# Sequence Changes in a Minibinder Against a Bacterial Glutathione Peroxidase

The target was a glutathione peroxidase from Pseudoalteromonas, a member of a family of enzymes that reduce peroxides; the chain shown may be one domain of it. The binder was a minibinder of 75 residues.

Target sequence: MDNIYRYSIDLLNGKKLPMSTFEGKTLLIVNIASKCSFANQVAGLESLYREYKKDGFEILAVPCDQFGHSEPLSGEPLLDSYNKYFTASFYISQKHHVLGPDAHPIFNYLKTHTRGIVQNRAIKWNFTKFLVNSKGELVARYAPRTKPESLKTAIESQLYDESRLVQLAKV

Starting binder sequence: QSDAEYLIGFLNELLGVVKRGEFTAEQAYDAIADMGVDLEVDKNPNVVFKSEVPLSDDERAEVKSKYQEIARTLQ

Modelled complex:
């Protein structure tokens, strides 16, 4: 199956995370930047995570500086800054490119599996959201201005899907 | 933070990106379109401002001004 589970990503805390960690989970992937005007969305992401994590929801936030240089730090300084300024209990990766030849392979997958014209496949700004189902397949993409709290219905649709609930009921 | 504040903040940051030559015109207009701003809804000489984001009159003027500055900078 063509899905995200064959990839891995380095976490901000230095651990390597295989994406197969998210098998059976609903996953939201978001490119973020702490100095962007949208950075208050990180609190909304944390609220969303705490509400749904017990039902199999996960978030992977990927710091990126390609859109307005609004993520200037990397490595340990970035970790220290995030610990100081954010309450975020979800997964956060090391800083990566999401666009161009040096983009992390996960984003090359997410770009090519988004419906729309070629121009709309590119990641266009900070806080683009990608909803991934429990089989590691992209099901929806959301624009930067879409607030995390507006995603509850879409997340619930994935978490409480009939086919997933039938699988959970098997002995 | 309101949807209007998000849009205005985005346009201010995009203007910086455009002034530094970091985006092509295609990339800039594509990002603007994703934010729900459409200032050209027909080919009549009277340009019709249209936004999916609810805006006050003052906010509409600010958005239009920032869009025009971005457009001038790109060409």
């Amino acid at each position: 199956m063509d899905n995200i589970y064959r990839y891995s990503i380095d976490l901000l805390n230095g651990k390597k995370l295989p994406m197969s960690t998210f098998e059976g989970k609903t996953l939201l992937i978001v490119n973020i930047a702490s100095k962007c005007s949208f950075a208050n969305q990180v609190a909304g992401l944390e609220s969303l995570y705490r509400e749904y994590k017990k039902d199999g929801f996960e978030i992977l936030a990927v710091p990126c500086d390609q859109f307005g240089h609004s993520e200037p730090l990397s490595g340990e300084p970035l970790l220290d800054s995030y610990n100081k300024y954010f309450t975020a209990s979800f997964y956060i990766s090391q800083k990566h490119h999401v666009l161009g030849p040096d983009a992390h392979p996960i984003f090359n997958y997410l770009k090519t599996h988004t419906r729309g014209i070629v121009q709309n496949r590119a990641i266009k700004w900070n806080f683009t959201k990608f909803l991934v189902n429990s089989k590691g397949e992209l099901v929806a993409r959301y624009a930067p201005r879409t607030k995390p709290e507006s995603l509850k219905t879409a997340i619930e649709s994935q978490l409480y899907d009939e086919s997933r609930l039938v699988q959970l009921a098997k002995v | 933070q309101s949807d209007a504040e998000y849009l205005i903040g985005f346009l201010n940051e995009l203007l910086g990106v455009v002034k530094r030559g970091e985006f092509t015109a295609e990339q800039a207009y594509d990002a603007i379109a994703d934010m729900g701003v459409d200032l050209e809804v027909d080919k009549n000489p009277n340009v019709v401002f249209k936004s999916e984001v609810p805006l006050s009159d003052d906010e509409r003027a600010e958005v239009k001004s920032k869009y025009q500055e971005i457009a001038r900078t790109l060409q």

The site lay mostly on target loops, around K35 to S37, F67 to H69, N120 to W125 and A143 to K147, with F38 at the start of a helix. It combined an aromatic surface (F38, F67, W125) with basic residues (K124, R145, K147). In the starting design, helix 1 of the binder lay over the aromatic part through Y6, F10, E13, L14 and V17. The loop after it placed E22 by H69 and F23 between F67 and W125. Helix 2 brought D30 and D34 to K124 and M35 to F38 and R145, while D3 and E52 formed salt bridges with K147 and R145.

Both the structures and the verdicts on binding were computed, the latter from the modelled complexes and their interface scores; nothing was measured. Each replacement was made in the best design so far and compared with it.

## Step 1: Y6I

Y6, on helix 1 of the binder, lay against F38, N40 and K147 of the target and hydrogen-bonded to N40. The replacement put isoleucine there. Within the binder, the Y6I change was predicted to increase affinity for the target, and it was carried forward. I6 kept only the contact with F38, while the backbone of F10 gained a hydrogen bond to S37. A plausible reason is that a purely hydrophobic side chain suited F38, and that the polar contact with N40 was dispensable.

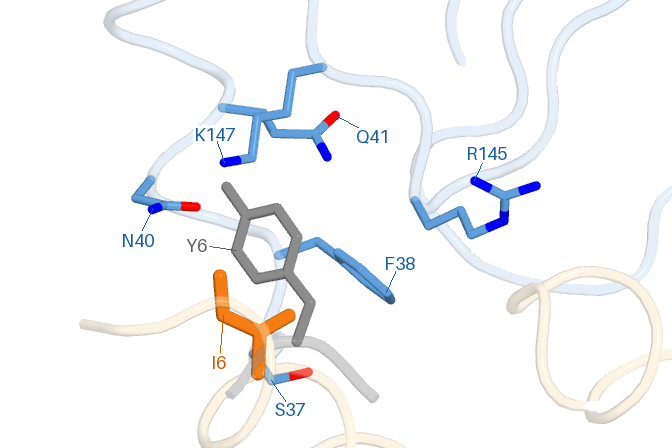
Close-up of Y6I, with the old side chain in gray, the new one in orange and target residues, including F38, N40 and K147, in blue. In every panel, a dashed line is a polar contact in that particular model; the text goes by what most predictions agree on, which may be fewer bonds.

## Step 2: F10L

F10, one turn further along helix 1, packed on F38 and W125, and its backbone hydrogen-bonded to S37. Leucine took its place. As long as F10L was included, the binder was predicted to underperform the best design so far, which therefore stayed unchanged. The model gave no dependable placement for L10. Leucine is still hydrophobic, so the contacts alone did not explain the loss.

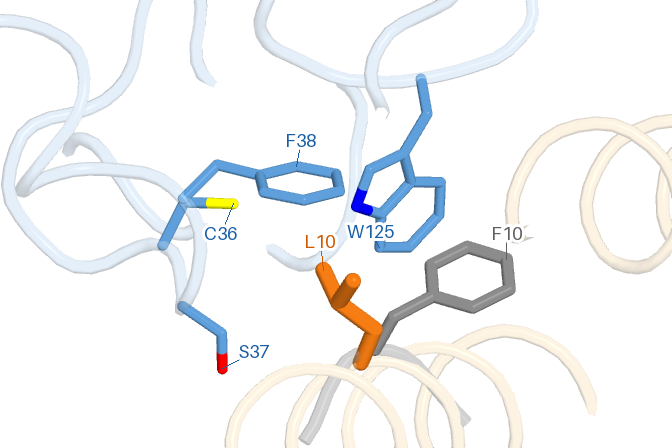
Close-up of F10L, with target residues C36, S37, F38 and W125.

## Step 3: F10D

The same phenylalanine, with the same contacts to F38, W125 and S37, was next exchanged for aspartate. Where F10D was made, the binder's predicted affinity slipped a long way, and the replacement was dropped. D10 had no reliable modelled position. The likely reason is that a negative charge was poorly suited to a place beside two aromatic side chains.

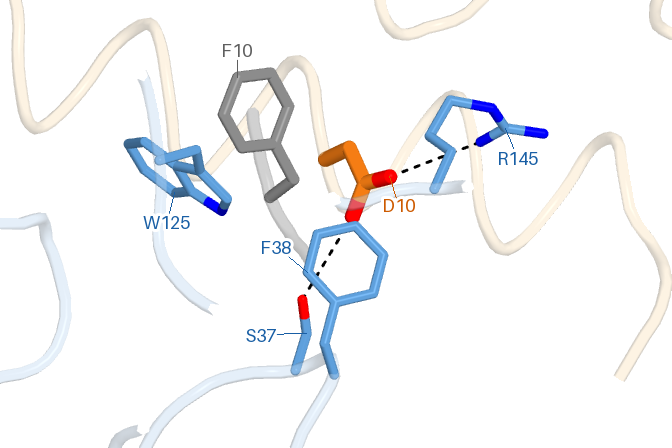
Close-up of F10D, with target residues S37, F38, W125 and R145.

## Step 4: E22M

E22 sat in the loop between the first two helices, where it packed on H69 of the target and hydrogen-bonded to it. Methionine is of similar length but uncharged. Versus the best design so far, E22M was predicted to bind far worse, and glutamate was kept. No trustworthy pose emerged for M22. The loss was probably tied to the missing carboxylate, since methionine could not replace its polar contact with H69.

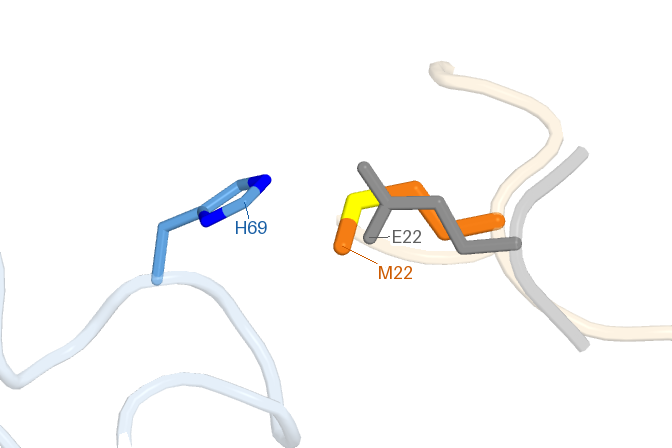
Close-up of E22M, with target residue H69.

## Step 5: E13H

E13 faced the target from the middle of helix 1. Its side chain hydrogen-bonded to the backbone of S37 and packed on W125. Histidine replaced it. Within the binder, the E13H change was predicted to decrease affinity for the target by a large margin, and it was not kept. The placement of H13 was too uncertain to read contacts from. Histidine can also form hydrogen bonds, so the loss may have reflected the missing negative charge or the different shape.

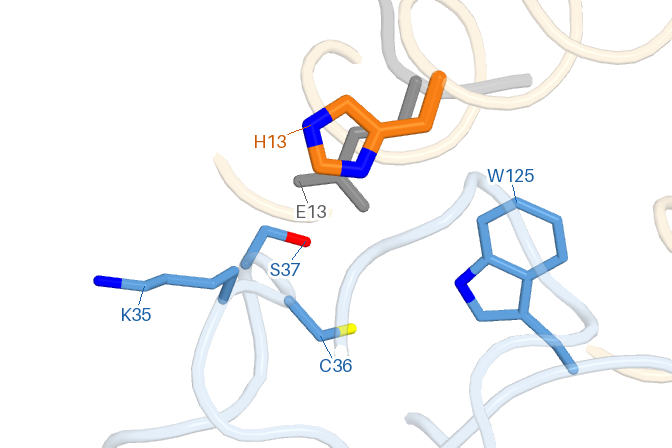
Close-up of E13H, with target residues K35, C36, S37 and W125.

## Step 6: E13V

Position 13 was then changed to valine, again from a glutamate that held the backbone of S37 and lay on W125. As long as E13V was included, the binder was expected to fall far behind the best design so far, which remained as it was. V13 could not be placed with confidence. Valine could still have met W125, but its side chain has no group able to hydrogen-bond to S37, which probably counted against it.

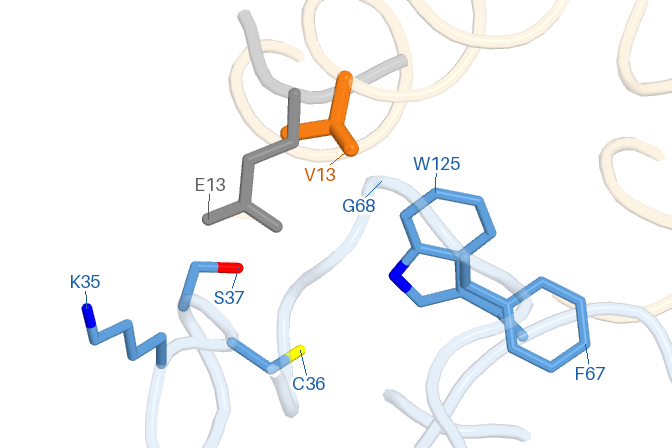
Close-up of E13V, with target residues including S37, F67 and W125.

## Step 7: V17I

V17, one turn beyond E13, packed on W125. Isoleucine added a single carbon to an otherwise similar side chain. Where V17I was made, predicted affinity dropped sharply, and valine stayed. The model was unsure where I17 belonged. Since hydrophobic character was retained, the extra bulk was the likeliest problem, which would imply a close fit near W125.

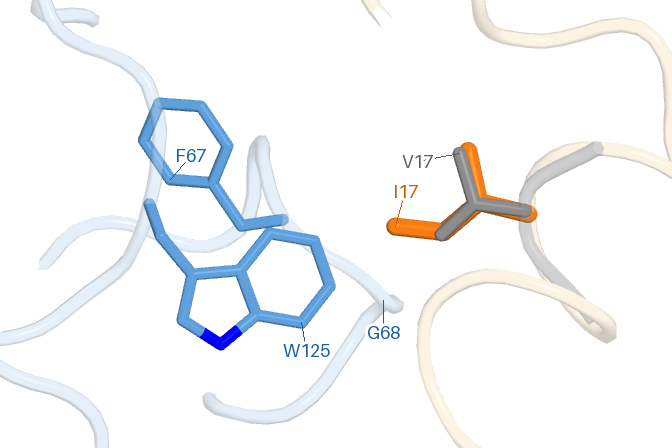
Close-up of V17I, with target residues F67, G68 and W125.

## Step 8: L14I

L14, also on helix 1, packed on W125. Isoleucine has the same size and the same hydrophobic character, but branches closer to the backbone. Versus the best design so far, L14I was predicted to bind better, and it joined Y6I in the design carried forward. I14 still packed on W125. Elsewhere, M35 exchanged contacts with W125 and P144 for one with R145. The change in side-chain shape may have improved the packing, though the contacts did not demonstrate it.

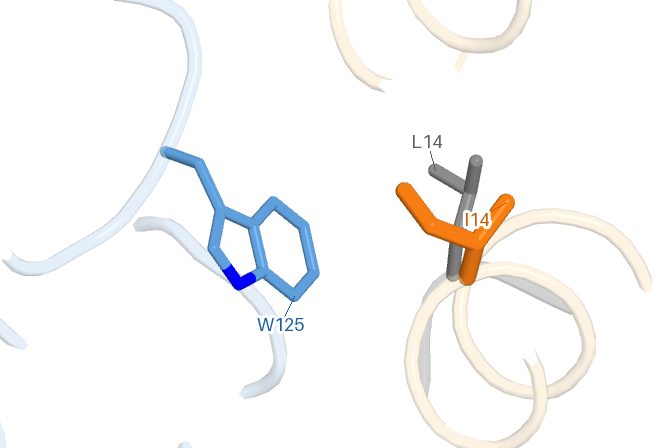
Close-up of L14I, with target residue W125.

## Step 9: D34Y

D34, on helix 2, made a salt bridge with K124 and packed on A143, while its backbone hydrogen-bonded to R145. Tyrosine replaced it. Within the binder, the D34Y change was predicted to decrease affinity for the target severely, and it was discarded. Y34 had no settled position in the model. Losing a negative charge beside K124 was the probable cause, perhaps together with the bulk of the ring.

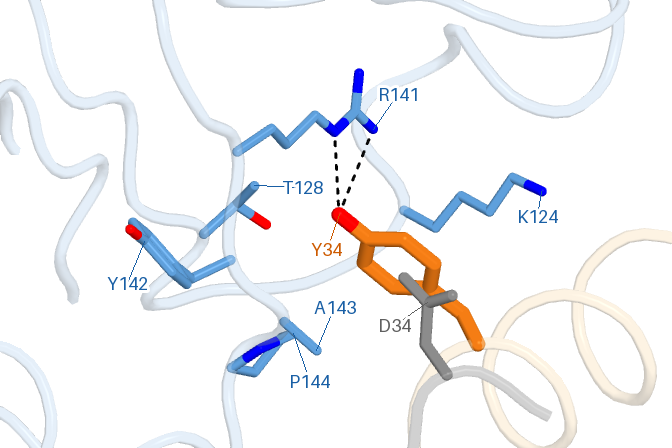
Close-up of D34Y, with target residues including K124, A143 and P144.

## Step 10: F23H

F23, in the loop after helix 1, packed on both F67 and W125. Histidine kept a ring, but a smaller and more polar one. As long as F23H was included, the binder was predicted to do worse than the best design so far, and phenylalanine was retained. H23 still met W125 but no longer reached F67, and E13 lost its packing on W125. The smaller, more polar ring was probably a poorer partner for this aromatic surface.

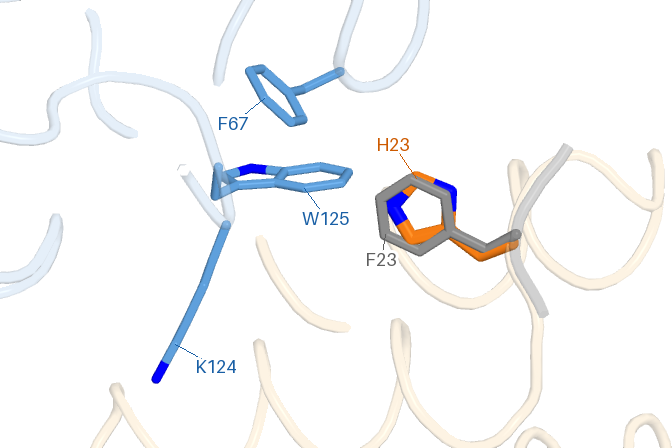
Close-up of F23H, with target residues F67, K124 and W125.

## Step 11: E13T/V17S

Two helix 1 positions changed together. E13 packed on C36, S37 and W125 and hydrogen-bonded to the backbone of S37; V17 packed on W125. Threonine and serine replaced them. Where E13T/V17S was made, predicted affinity fell heavily, and neither replacement was kept. Neither new residue was placed reliably. Both side chains were smaller, and the acid was gone, but the pair could not show how much each change cost.

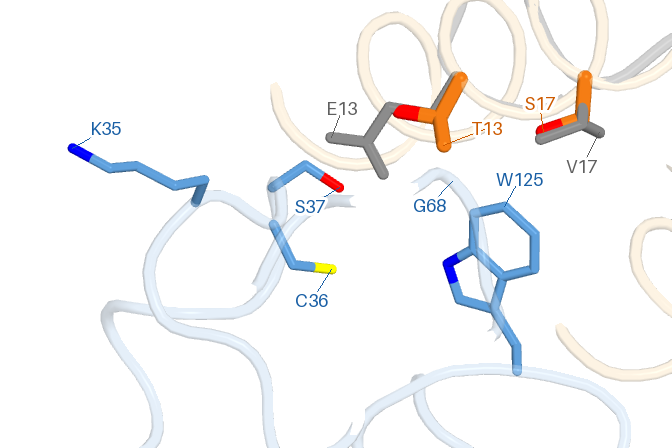
Close-up of E13T/V17S, the variant laid onto the earlier design's pose, with target residues including C36, S37 and W125.

## Step 12: E13I

Isoleucine was placed at position 13 alone, where glutamate touched C36, S37 and W125 and held the backbone of S37. Versus the best design so far, E13I was predicted to bind far worse, so glutamate remained. I13 gave no pose worth interpreting. As with valine, a hydrophobic side chain could not supply the hydrogen bond to S37, the likely reason for the loss.

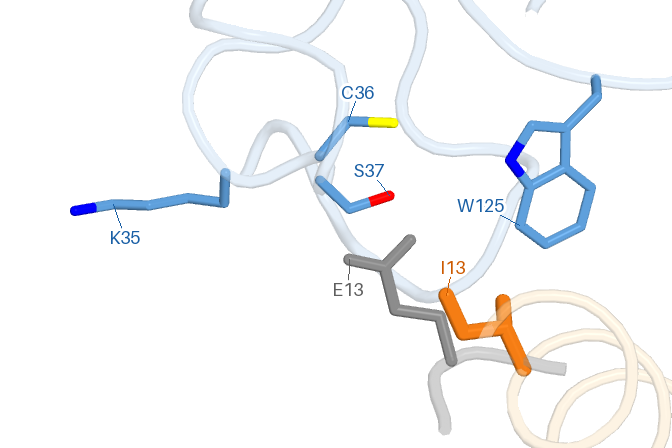
Close-up of E13I, with target residues K35, C36, S37 and W125.

## Step 13: D34E

Position 34 was revisited with glutamate, which keeps the negative charge of D34 on a side chain one carbon longer. The aspartate bridged to K124, packed on A143 and hydrogen-bonded to R145 through its backbone. Within the binder, the D34E change was predicted to leave affinity for the target about the same, and the best design so far was not replaced. E34 kept all three interactions and also packed on K124. Conserved charge probably explains the near-equal result.

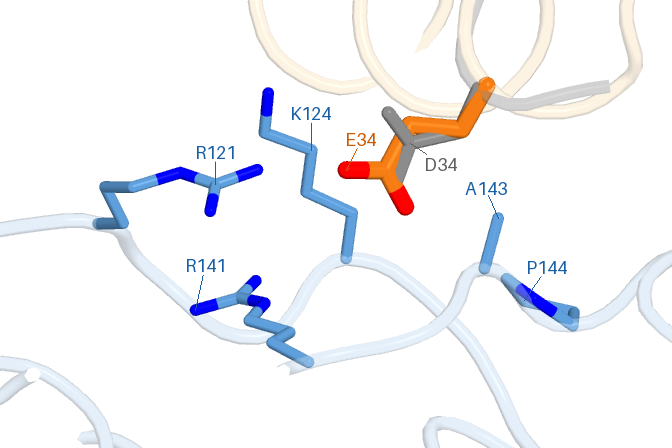
Close-up of D34E, with target residues including K124, A143 and P144.

## Step 14: F10A/D34E

D34E returned together with alanine at position 10. F10 packed on F38 and W125, with its backbone bonded to S37; D34 had the contacts just described. As long as F10A/D34E was included, the binder was predicted to outbind the best design so far, and both replacements were carried forward. A10 touched only F38, and the backbone of I6 took up the hydrogen bond to S37. E34 packed on K124 and P144, D30 formed a salt bridge with K124, and M35 moved from R145 to W125. Because D34E alone had made little difference, the gain probably came from F10A or from the pairing. The small alanine may have let its neighbours settle closer.

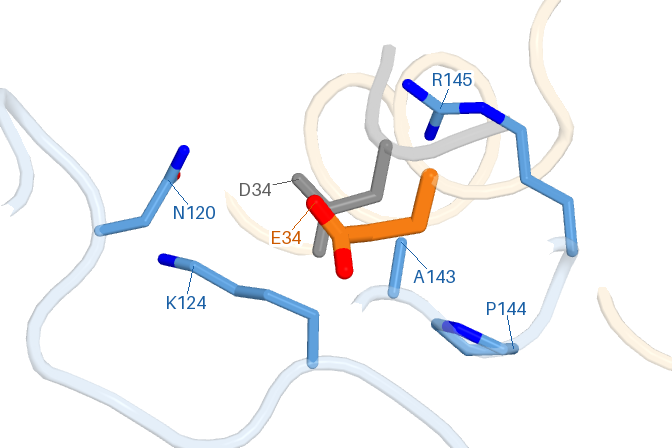
Close-up of D34E from the F10A/D34E pair, with target residues including K124, P144 and R145.

## Step 15: A31V

A31, on helix 2, came only marginally near K124 and W125. Valine offered a larger hydrophobic side chain. Where A31V was made, predicted affinity slipped, and alanine was kept. V31 did pack on K124 and W125, yet F23 lost F67, D30 lost its salt bridge with K124, and E52 lost its packing on R145. The added bulk may have disturbed these neighbours, costing more than it gained.

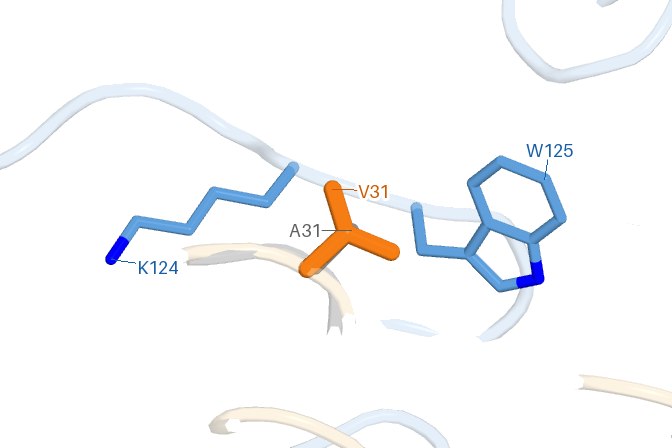
Close-up of A31V, with target residues K124 and W125.

## Step 16: P45G

P45 lay in strand 2 of the binder, with no lasting contact to the target. Glycine removed its ring. Versus the best design so far, P45G was predicted to bind better, and it was carried forward. G45 did not touch the target either, so the contacts did not explain the gain. An indirect effect through the binder's own fold is possible, since glycine is more flexible than proline.

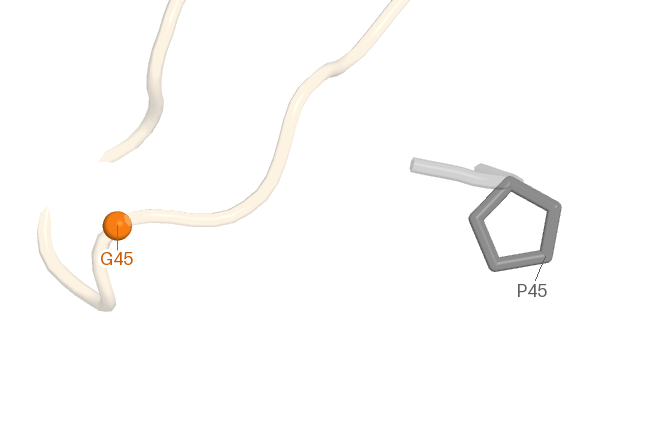
Close-up of P45G, the old binder laid onto the new pose; no target residue is close enough to be drawn.

## The final design

The overall best was the design from this last step, carrying Y6I, F10A, L14I, D34E and P45G. It was predicted to bind far better than the starting design, with a confidently modelled interface.

Final binder sequence: QSDAEILIGALNEILGVVKRGEFTAEQAYDAIAEMGVDLEVDKNGNVVFKSEVPLSDDERAEVKSKYQEIARTLQ

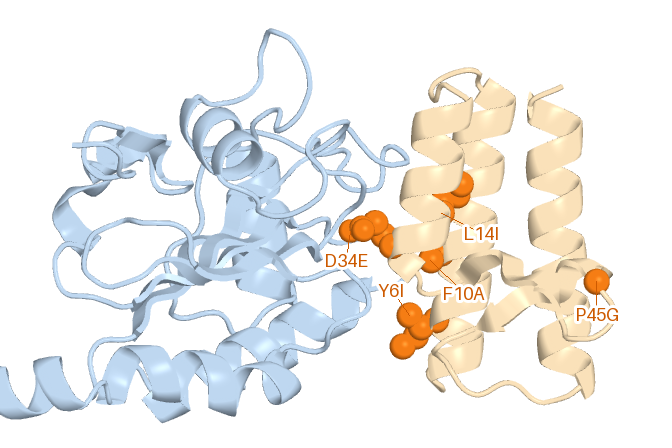
The whole final complex, target in pale blue and binder in pale orange, with the side chains that differ from the start shown as orange spheres.

## What this target wants from a binder

The predictions favored a helix 1 that met the aromatic surface with compact hydrophobic side chains: isoleucine at 6 and 14, and valine at 17, where one extra carbon was heavily penalized. At position 10, alanine did well alongside D34E, whereas leucine and aspartate did not, so neither greater size nor charge was favored there. Glutamate at 13 appeared essential: histidine, valine and isoleucine each cost a great deal, and threonine did so in company with V17S.

In the loop, the predictions favored glutamate at 22 for H69 and phenylalanine at 23 for F67 and W125. On helix 2, they favored an acid at 34, aspartate or glutamate, near K124, and a small residue at 31. D3, D30 and E52 also paired with basic target residues, but were never varied, so their importance is only inferred. What the predictions advised against was losing the acids at 13, 22 and 34, or adding bulk at 17 and 31. The benefit of P45G was a reminder that a position away from the interface can matter for reasons the contacts do not reveal.